Scientist: How does an antibody grip a mostly helical surface where greasy leucines and isoleucines lie among lysines and other polar groups? It has to cover the hydrocarbon without stranding the charges. The target is an anti-sigma factor antagonist from Candidatus Cloacimonadota.

Target sequence: MDLDFKKDNDIGIIKISGRLVVSNAREFKENINKYIEQSRFLVLDLTDMDYIDSLGLGSLINCYKSITENDGDLYIAGLQSKPKTLFQITKAYLIFSIFDNVEEAIASLKQKIFSAVSQS

Starting Fv: VH: QVQLQESGPGLVKPSETLSLTCTVSGGSISGSLWSWIRQPPGKGLEWIGYILVNGIPAYNPSLKSRVTISVDTAKNQFSLNLNSVTAADTAVYYCARGPAVTKTSTGENEVEAVWGQGTPVTVSS VL: DIVMTQSPLSLPVTPGEPASMSCRSSQSVVNRFGFDLLDWYLQKPGQSPQLLIYLASKRASGVSDRFSGSGSGTNFTLKISRVEAEDVGVYYCMQDGTEPYTFGPGTKVDIK

Predicted complex (target, then binder):
């Protein structure tokens, strides 16, 4: 599993490459906590994540909970066929906002941030 | 292995609140849908609703005004409250975890759904 | 609400022979990701329902390869290639693509 982090203004983009599974789920959680401190609005780029197990999914859900408890949000992009099947089986798409690609996820999240500022 | 067990009163008076608890053992409440389903005597299955681990529920519109589902992750439990019951609410009540991937140590996904044994509830004067 | 129908409602079977039953939904159960969100459950006498088939055609853990699911959209079939005595019970299809989630009325399988 490889993680890459970059920012686009107020949005942190985390690329996960390879497999997110029980054997690396704790390492993922520790790294993600550092990125959450840098941005409350995240896009997970899963374009190169080719596998995820149930404990790996649990790590994503915990990340989502941490962010939303701090008035942030987390969007998912680029879900591949095997991870997509897990999301269908577990109904994880009821938790996450899922987009075909990173550009759509960023655009949608920027619009959400703008709308929240305009209404508060 | 994850196991679910319903608990609560078997007899409830009309107009009162039915309260049931599902205790989860052999695993934690994480991911997946945590659901309540009921089956009236000699009849089919009716979906009541679910709760996600982040506390967001969904309810059958036929029951929505009377039902609340909640989760207590510290106790590893989720609960059903059904207000203002009538004889029509007499059923066996099941708690369930929807289909989920359970074991991947061999590289193969195992998918199962887990249901409690069911608890009969009678609504009677 | 998506209405689920099943036929036949009663299916007498002879051990060793094949059996087939159908499920039909009033609307497509395909979600935006292209999956048919249709499950099959077996409720044996006196027991809780158990998952047999998920995503229309995939067998759940521990389910015999005598069971197969097929179909898409609104029309689905469950087949038992060779019926055994332990297969008696009520078979429910369920859609979980659109809330409220709904079950069919069941197909009761009994030995002749």
């Amino acid at each position: 599993m490889d993680l890459d982090f970059k920012k686009d203004n107020d949005i942190g983009i985390i690329k996960i490459s390879g497999r997110l599974v029980v054997s690396n789920a704790r390492e993922f959680k520790e790294n993600i906590n550092k990125y959450i401190e840098q941005s409350r609005f995240l896009v997970l780029d899963l374009t190169d994540m080719d596998y995820i197990d149930s404990l790996g999914l649990g790590s994503l859900i915990n990340c989502y909970k941490s962010i939303t408890e701090n008035d942030g949000d987390l969007y998912i992009a680029g879900l591949q066929s095997k991870p997509k099947t897990l999301f269908q089986i577990t109904k994880a798409y009821l938790i996450f906002s899922i987009f075909d690609n990173v550009e759509e996820a960023i655009a949608s999240l920027k619009q959400k941030i703008f709308s929240a500022v305009s209404q508060s | 292995q994850v196991q679910l067990q319903e608990s609560g009163p078997g007899l409830v008076k009309p107009s009162e609140t039915l309260s049931l608890t599902c205790t989860v053992s052999g695993g934690s409440i994480s991911g997946s849908l945590w659901s309540w389903i009921r089956q009236p005597p000699g009849k089919g299955l009716e979906w009541i609703g679910y709760i996600l681990v982040n506390g967001i529920p969904a309810y059958n519109p036929s029951l929505k005004s009377r039902v609340t589902i909640s989760v207590d992750t510290a106790k590893n439990q989720f609960s059903l409250n059904l207000n203002s019951v009538t004889a029509a609410d007499t059923a066996v009540y099941y708690c369930a975890r929807g289909p989920a991937v359970t074991k991947t140590s061999t590289g193969e996904n195992e998918v199962e759904a887990v249901w409690g044994q069911g608890t009969p509830v009678t609504v009677s004067s | 609400d998506i209405v689920m129908t099943q036929s036949p409602l009663s299916l007498p079977v002879t051990p060793g022979e094949p059996a087939s039953m159908s499920c039909r939904s009033s609307q497509s159960v395909v979600n935006r990701f292209g999956f048919d969100l249709l499950d099959w459950y077996l409720q044996k006498p006196g027991q809780s329902p158990q998952l047999l088939i998920y995503l229309a055609s995939k067998r759940a853990s521990g389910v015999s390869d005598r069971f197969s699911g097929s179909g898409s959209g609104t029309n689905f079939t469950l087949k038992i290639s060779r019926v055994e005595a332990e297969d008696v019970g009520v078979y429910y299809c369920m859609q979980d693509g659109t809330e409220p989630y709904t079950f069919g009325p069941g197909t009761k399988v009994d030995i002749k």

Colleague: All structures and binding outcomes here are computed predictions, and none comes from an assay. Numbering runs sequentially along each chain. Binder residues carry VH or VL, and the rest are the target's. Each step is compared with the reference, the best design so far.

Scientist: What do VH p.Val111Leu and VL p.Tyr101Met do to predicted affinity?

Colleague: They reduce it sharply. In the reference, VH Val111 in CDR-H3 rests against Ile89, while VL Tyr101 grazes Lys91 and Leu94. The variant has no reliable pose, so its contacts cannot explain the loss.

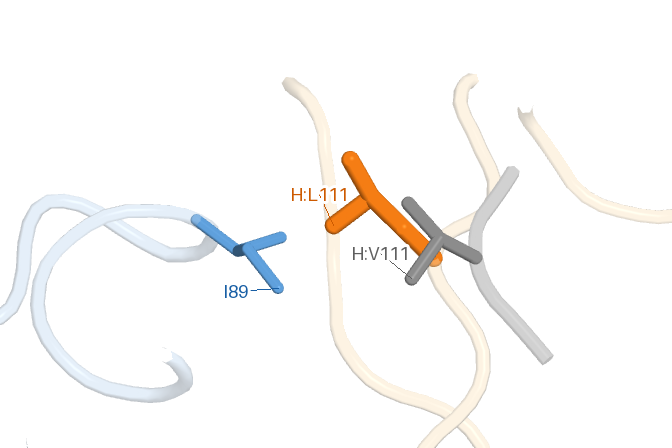
VH p.Val111Leu near Ile89, overlaid on the earlier pose, with the old side chain gray, the new one orange and the target blue. The close-ups each come from a single predicted structure, whose polar contacts are dashed; the text follows the consensus of the predictions, so the two can differ.

Scientist: Estimate how VH p.Val53Tyr with VH p.Ala100Thr affects binding.

Colleague: It likely improves, and both substitutions enter the reference. In CDR-H2, VH Val53 hardly reaches Ile61 and Lys65, whereas tyrosine lies against both and Ile95, which VH Leu52 releases. VH Thr100 stays as peripheral as the alanine. The ring's reach plausibly helps, though the pair shares the credit.

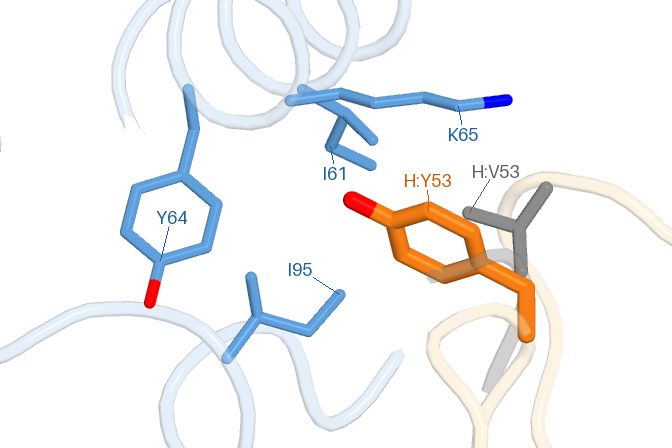
VH p.Val53Tyr with Ile61, Tyr64, Lys65 and Ile95.

Scientist: Rate VH p.Leu33Tyr, VH p.Tyr50Ala and VL p.Leu55Phe together.

Colleague: They are predicted to hurt badly. VH Leu33 on Lys91 and VH Tyr50 on Leu94 give way to residues with no stable contact. The antibody sits differently, with VL residue 55 moving from the fringe of Thr85, Gln88 and Ile89 onto Lys91, Leu94 and Ile95. That new packing apparently cannot compensate.

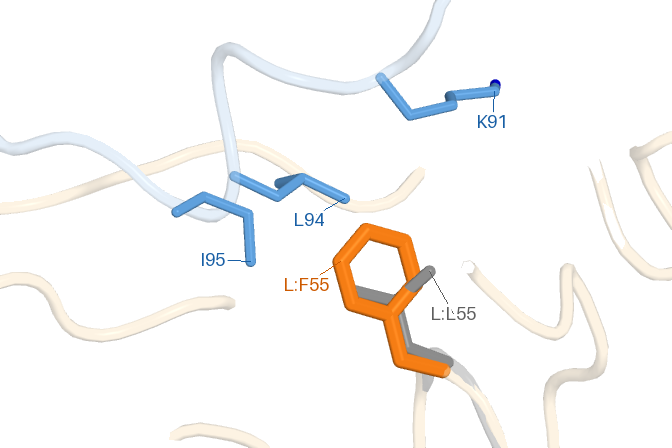
VL p.Leu55Phe with Lys91, Leu94 and Ile95, the old binder overlaid on the new pose.

Scientist: What does VH p.Tyr53Phe do?

Colleague: It reduces predicted affinity. Both rings cover Ile61, Lys65 and Ile95, so the contacts offer no explanation. Only the hydroxyl is missing, which suggests it has value at this partly polar spot.

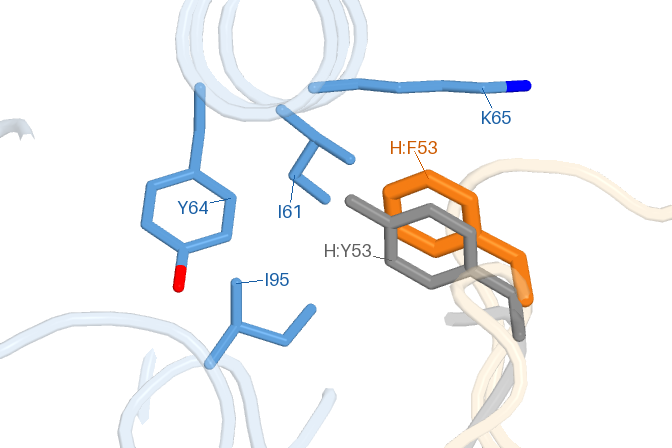
VH p.Tyr53Phe with Ile61, Tyr64, Lys65 and Ile95.

Scientist: Your estimate for VH p.Tyr50Trp, VH p.Pro99Leu and VL p.Asp96Glu?

Colleague: They likely impair binding. The pose shifts, and VH Trp50 leaves Leu94 to brush Ile89. VH residue 99, previously peripheral, now meets Leu94 and hydrogen-bonds through its backbone to Tyr93. VL Glu96 keeps the Lys91 salt bridge but loses aspartate's packing and backbone bond there. VH contacts with Lys91, Ile61 and Leu86 also disappear.

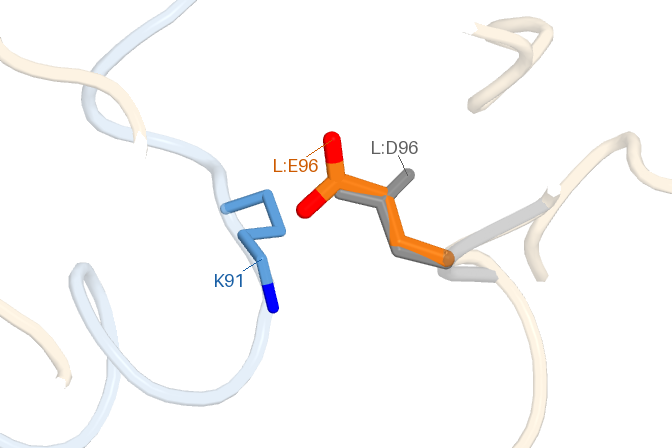
VL p.Asp96Glu with Lys91, the old binder overlaid on the new pose.

Scientist: How does VH p.Lys103Leu rate?

Colleague: It helps in the prediction and joins the reference. This CDR-H3 lysine has no lasting contact, but leucine settles against Tyr51 and Asp53, and VH Val101 gains a backbone-to-backbone hydrogen bond with Ser54. A compact nonpolar side chain probably suits the tyrosine ring better than a flexible, charged one.

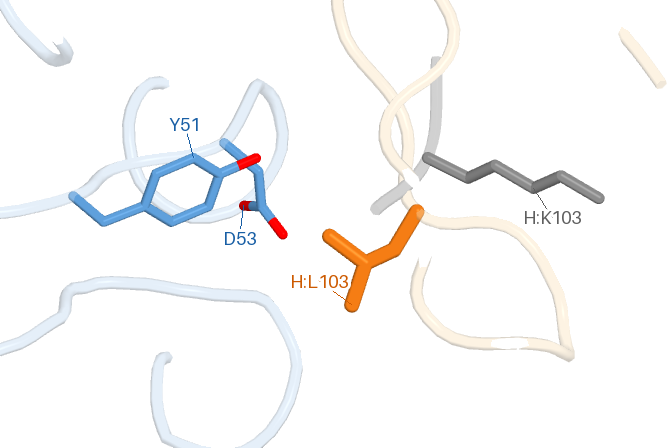
VH p.Lys103Leu with Tyr51 and Asp53, the old binder overlaid on the new pose.

Scientist: What do VH p.Leu52Met and VL p.Lys58His do to affinity?

Colleague: They leave predicted affinity about level, so the reference stands. In this reference VH Leu52 touches Leu94 and Ile95, and methionine keeps only Leu94. VH Tyr53 loses a hydrogen bond to the Ile61 backbone, apparently at little cost. VL residue 58 engages nothing steadily either way.

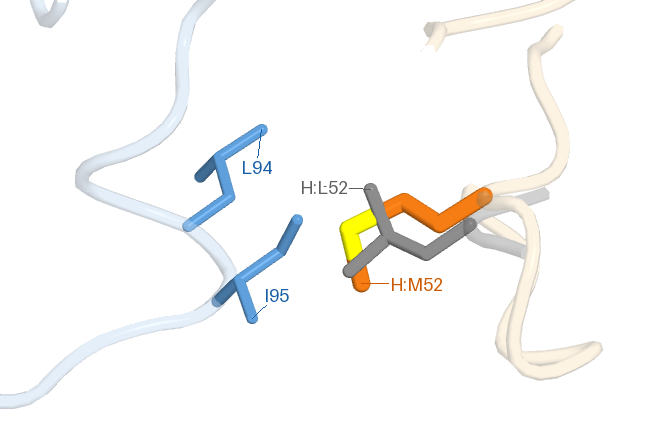
VH p.Leu52Met with Leu94 and Ile95.

Scientist: Estimate the effect of VL p.Leu55Ile.

Colleague: It likely impairs binding severely. This CDR-L2 leucine leans on Ile89, while isoleucine merely skims Thr85 and the pose shifts. The two are isomers, so shape is the probable cause: isoleucine branches closer to the backbone.

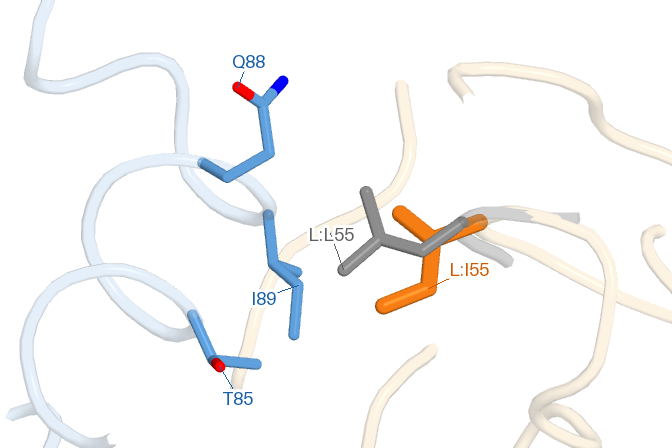
VL p.Leu55Ile with Thr85, Gln88 and Ile89.

Scientist: Rate VH p.Leu33Asn, VH p.Pro99Lys and VH p.Val101Leu.

Colleague: They are expected to hurt. VH residue 33 trades Lys91 packing for a hydrogen bond to the Thr90 backbone. VH Lys99 lies on Ile89 as proline does, and VH Leu101 adds Tyr51 and Asp53 to valine's contacts. CDR-H2 makes new contacts, but VH Tyr50 loses Leu94 and VH Tyr53 its Ile61 bond. Perhaps the lost packing outweighs the additions.

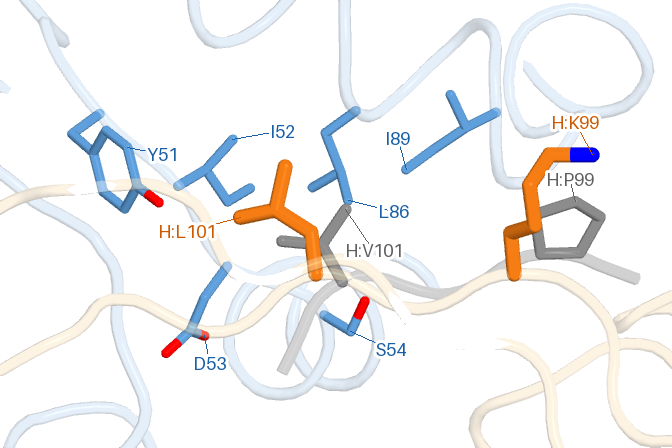
VH p.Val101Leu and VH p.Pro99Lys with Tyr51, Asp53, Ser54, Leu86 and Ile89.

Scientist: What do VH p.Pro99Ile and VH p.Val101Gln do?

Colleague: They raise predicted affinity, and both carry forward. VH Ile99 keeps proline's Ile89 contact. VH Gln101 retains Leu86 and the backbone bonds to Ser54 but releases Ile89, as does VH Val111. VH Tyr53 loses its Ile61 bond, while VH Thr100 meets Ser54 and the VH Leu103 backbone bonds to Asp53. CDR-H3 may fit this polar stretch better.

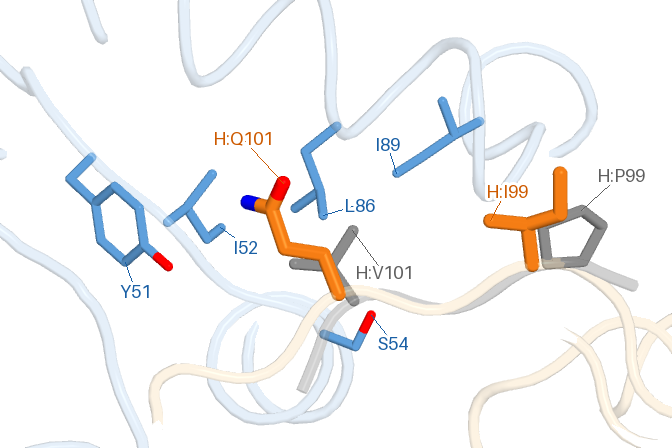
VH p.Val101Gln and VH p.Pro99Ile with Tyr51, Ile52, Ser54, Leu86 and Ile89.

Scientist: Your estimate for VH p.Gly31Ala, VH p.Ile99Gly and VH p.Asn109Asp?

Colleague: They likely improve binding, and all enter the reference. In CDR-H1, VH Ala31 reaches Leu57, which glycine does not. VH Gly99 largely vacates Ile89, VH Val111 returns to it, and VL Leu55 moves from Ile89 to Gln88. VH Asp109 packs and hydrogen-bonds with Tyr51 as asparagine does, possibly as a stronger acceptor. The new VH Thr100 and VH Leu103 contacts lapse, and no single substitution can claim the gain.

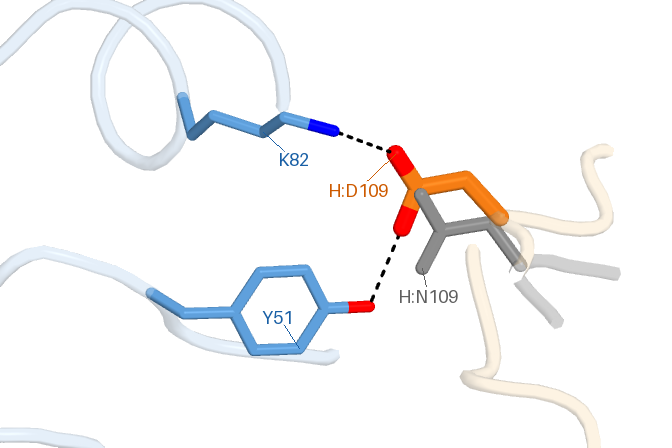
VH p.Asn109Asp with Tyr51 and Lys82.

Scientist: How do VH p.Ser32Tyr and VL p.Phe33Leu rate?

Colleague: They are predicted to hurt greatly. VH residue 32 stays marginal, near Ser54 instead of Thr90. VL Leu33 keeps the phenylalanine's Gln88 and Tyr93 contacts but exchanges Ile98 for Lys84. Packing on Leu57 and Thr85 goes, as does VL Leu55 on Gln88, despite gains at Lys91. The lost ring may matter, but so may the added VH bulk.

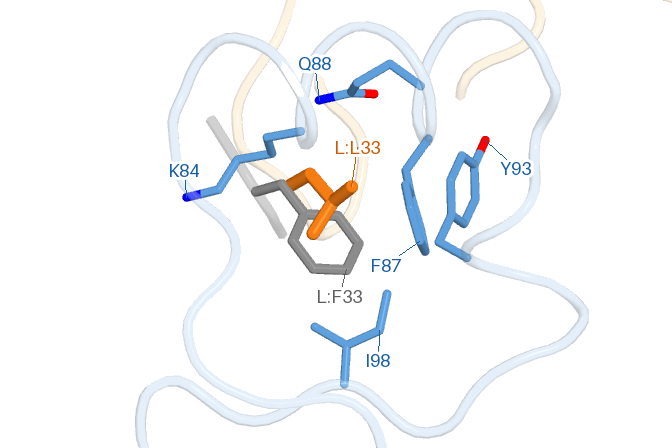
VL p.Phe33Leu with Lys84, Phe87, Gln88, Tyr93 and Ile98.

Scientist: What do VH p.Tyr53His and VL p.Asp96Arg do?

Colleague: They reduce predicted affinity steeply. VH His53 keeps Ile61 but loses Ile95. VL Arg96 in CDR-L3 gives up the salt bridge and brings positive charge near Lys91. New hydrogen bonds to Gln88, Lys91 and Tyr93 seem a poor exchange.

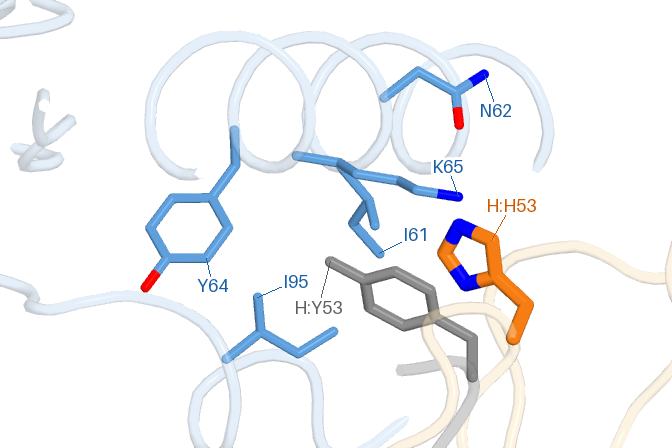
VH p.Tyr53His with Ile61, Asn62, Tyr64, Lys65 and Ile95.

Scientist: Estimate VH p.Ala31Gly with VL p.Asn31Thr.

Colleague: They likely impair binding. VH Gly31 loses Leu57 and only brushes Ile61. VL Thr31 preserves the Gln88 hydrogen bond and adds packing there, while VL Leu55 loses it. Other VL contacts form with Lys84, Lys91 and Ile98. The missing methyl is a plausible cause, though it is not isolated.

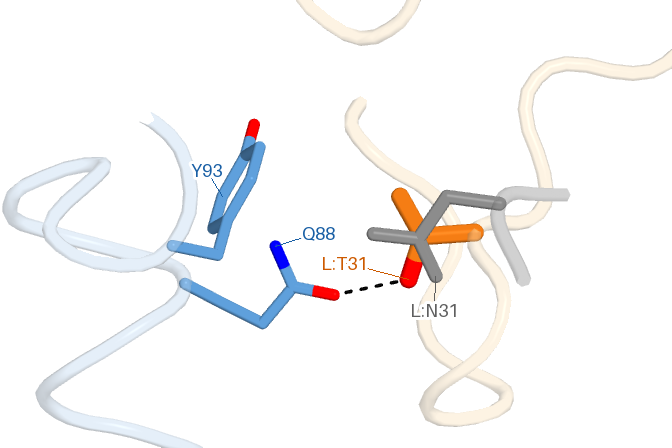
VL p.Asn31Thr with Gln88 and Tyr93.

Scientist: Which design is best overall?

Colleague: The reference from step eleven, predicted to bind far better than the start, with a confidently modelled interface.

Final Fv: VH: QVQLQESGPGLVKPSETLSLTCTVSGGSISASLWSWIRQPPGKGLEWIGYILYNGIPAYNPSLKSRVTISVDTAKNQFSLNLNSVTAADTAVYYCARGGTQTLTSTGEDEVEAVWGQGTPVTVSS VL: DIVMTQSPLSLPVTPGEPASMSCRSSQSVVNRFGFDLLDWYLQKPGQSPQLLIYLASKRASGVSDRFSGSGSGTNFTLKISRVEAEDVGVYYCMQDGTEPYTFGPGTKVDIK

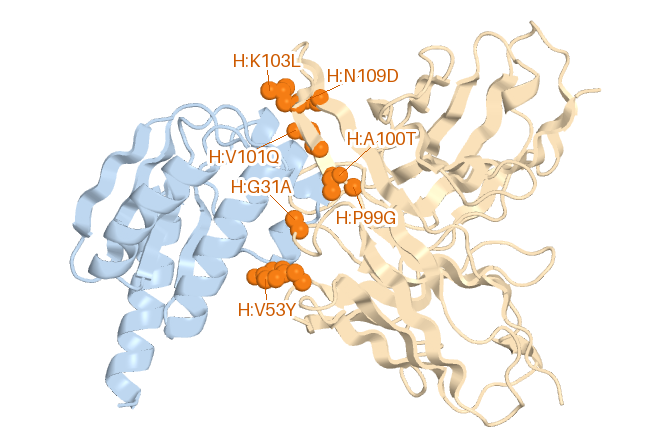
The final complex, target pale blue and binder pale orange, with side chains that differ from the start as orange spheres.

Scientist: So what does this target want?

Colleague: The predictions favor tyrosine over phenylalanine at VH 53, covering Ile61 and Ile95, leucine at VH 103 against Tyr51, and leucine over isoleucine at VL 55 near Gln88 and Ile89.

Other preferences rest on combined substitutions. Lys91 appears to suit VL Asp96 for its charge and VH Leu33 for packing. VH Tyr50 covers Leu94, VL Phe33 spans Gln88, Tyr93 and Ile98, and the small VH Ala31 and VH Val111 meet Leu57 and Ile89. VH Gln101 and VH Asp109 both hydrogen-bond to Tyr51 in the final model, and the backbone of the former holds Ser54.

The predictions disfavor positive charge facing Lys91, smaller replacements for those aromatic rings, and substitutions that gain contacts while displacing the pose.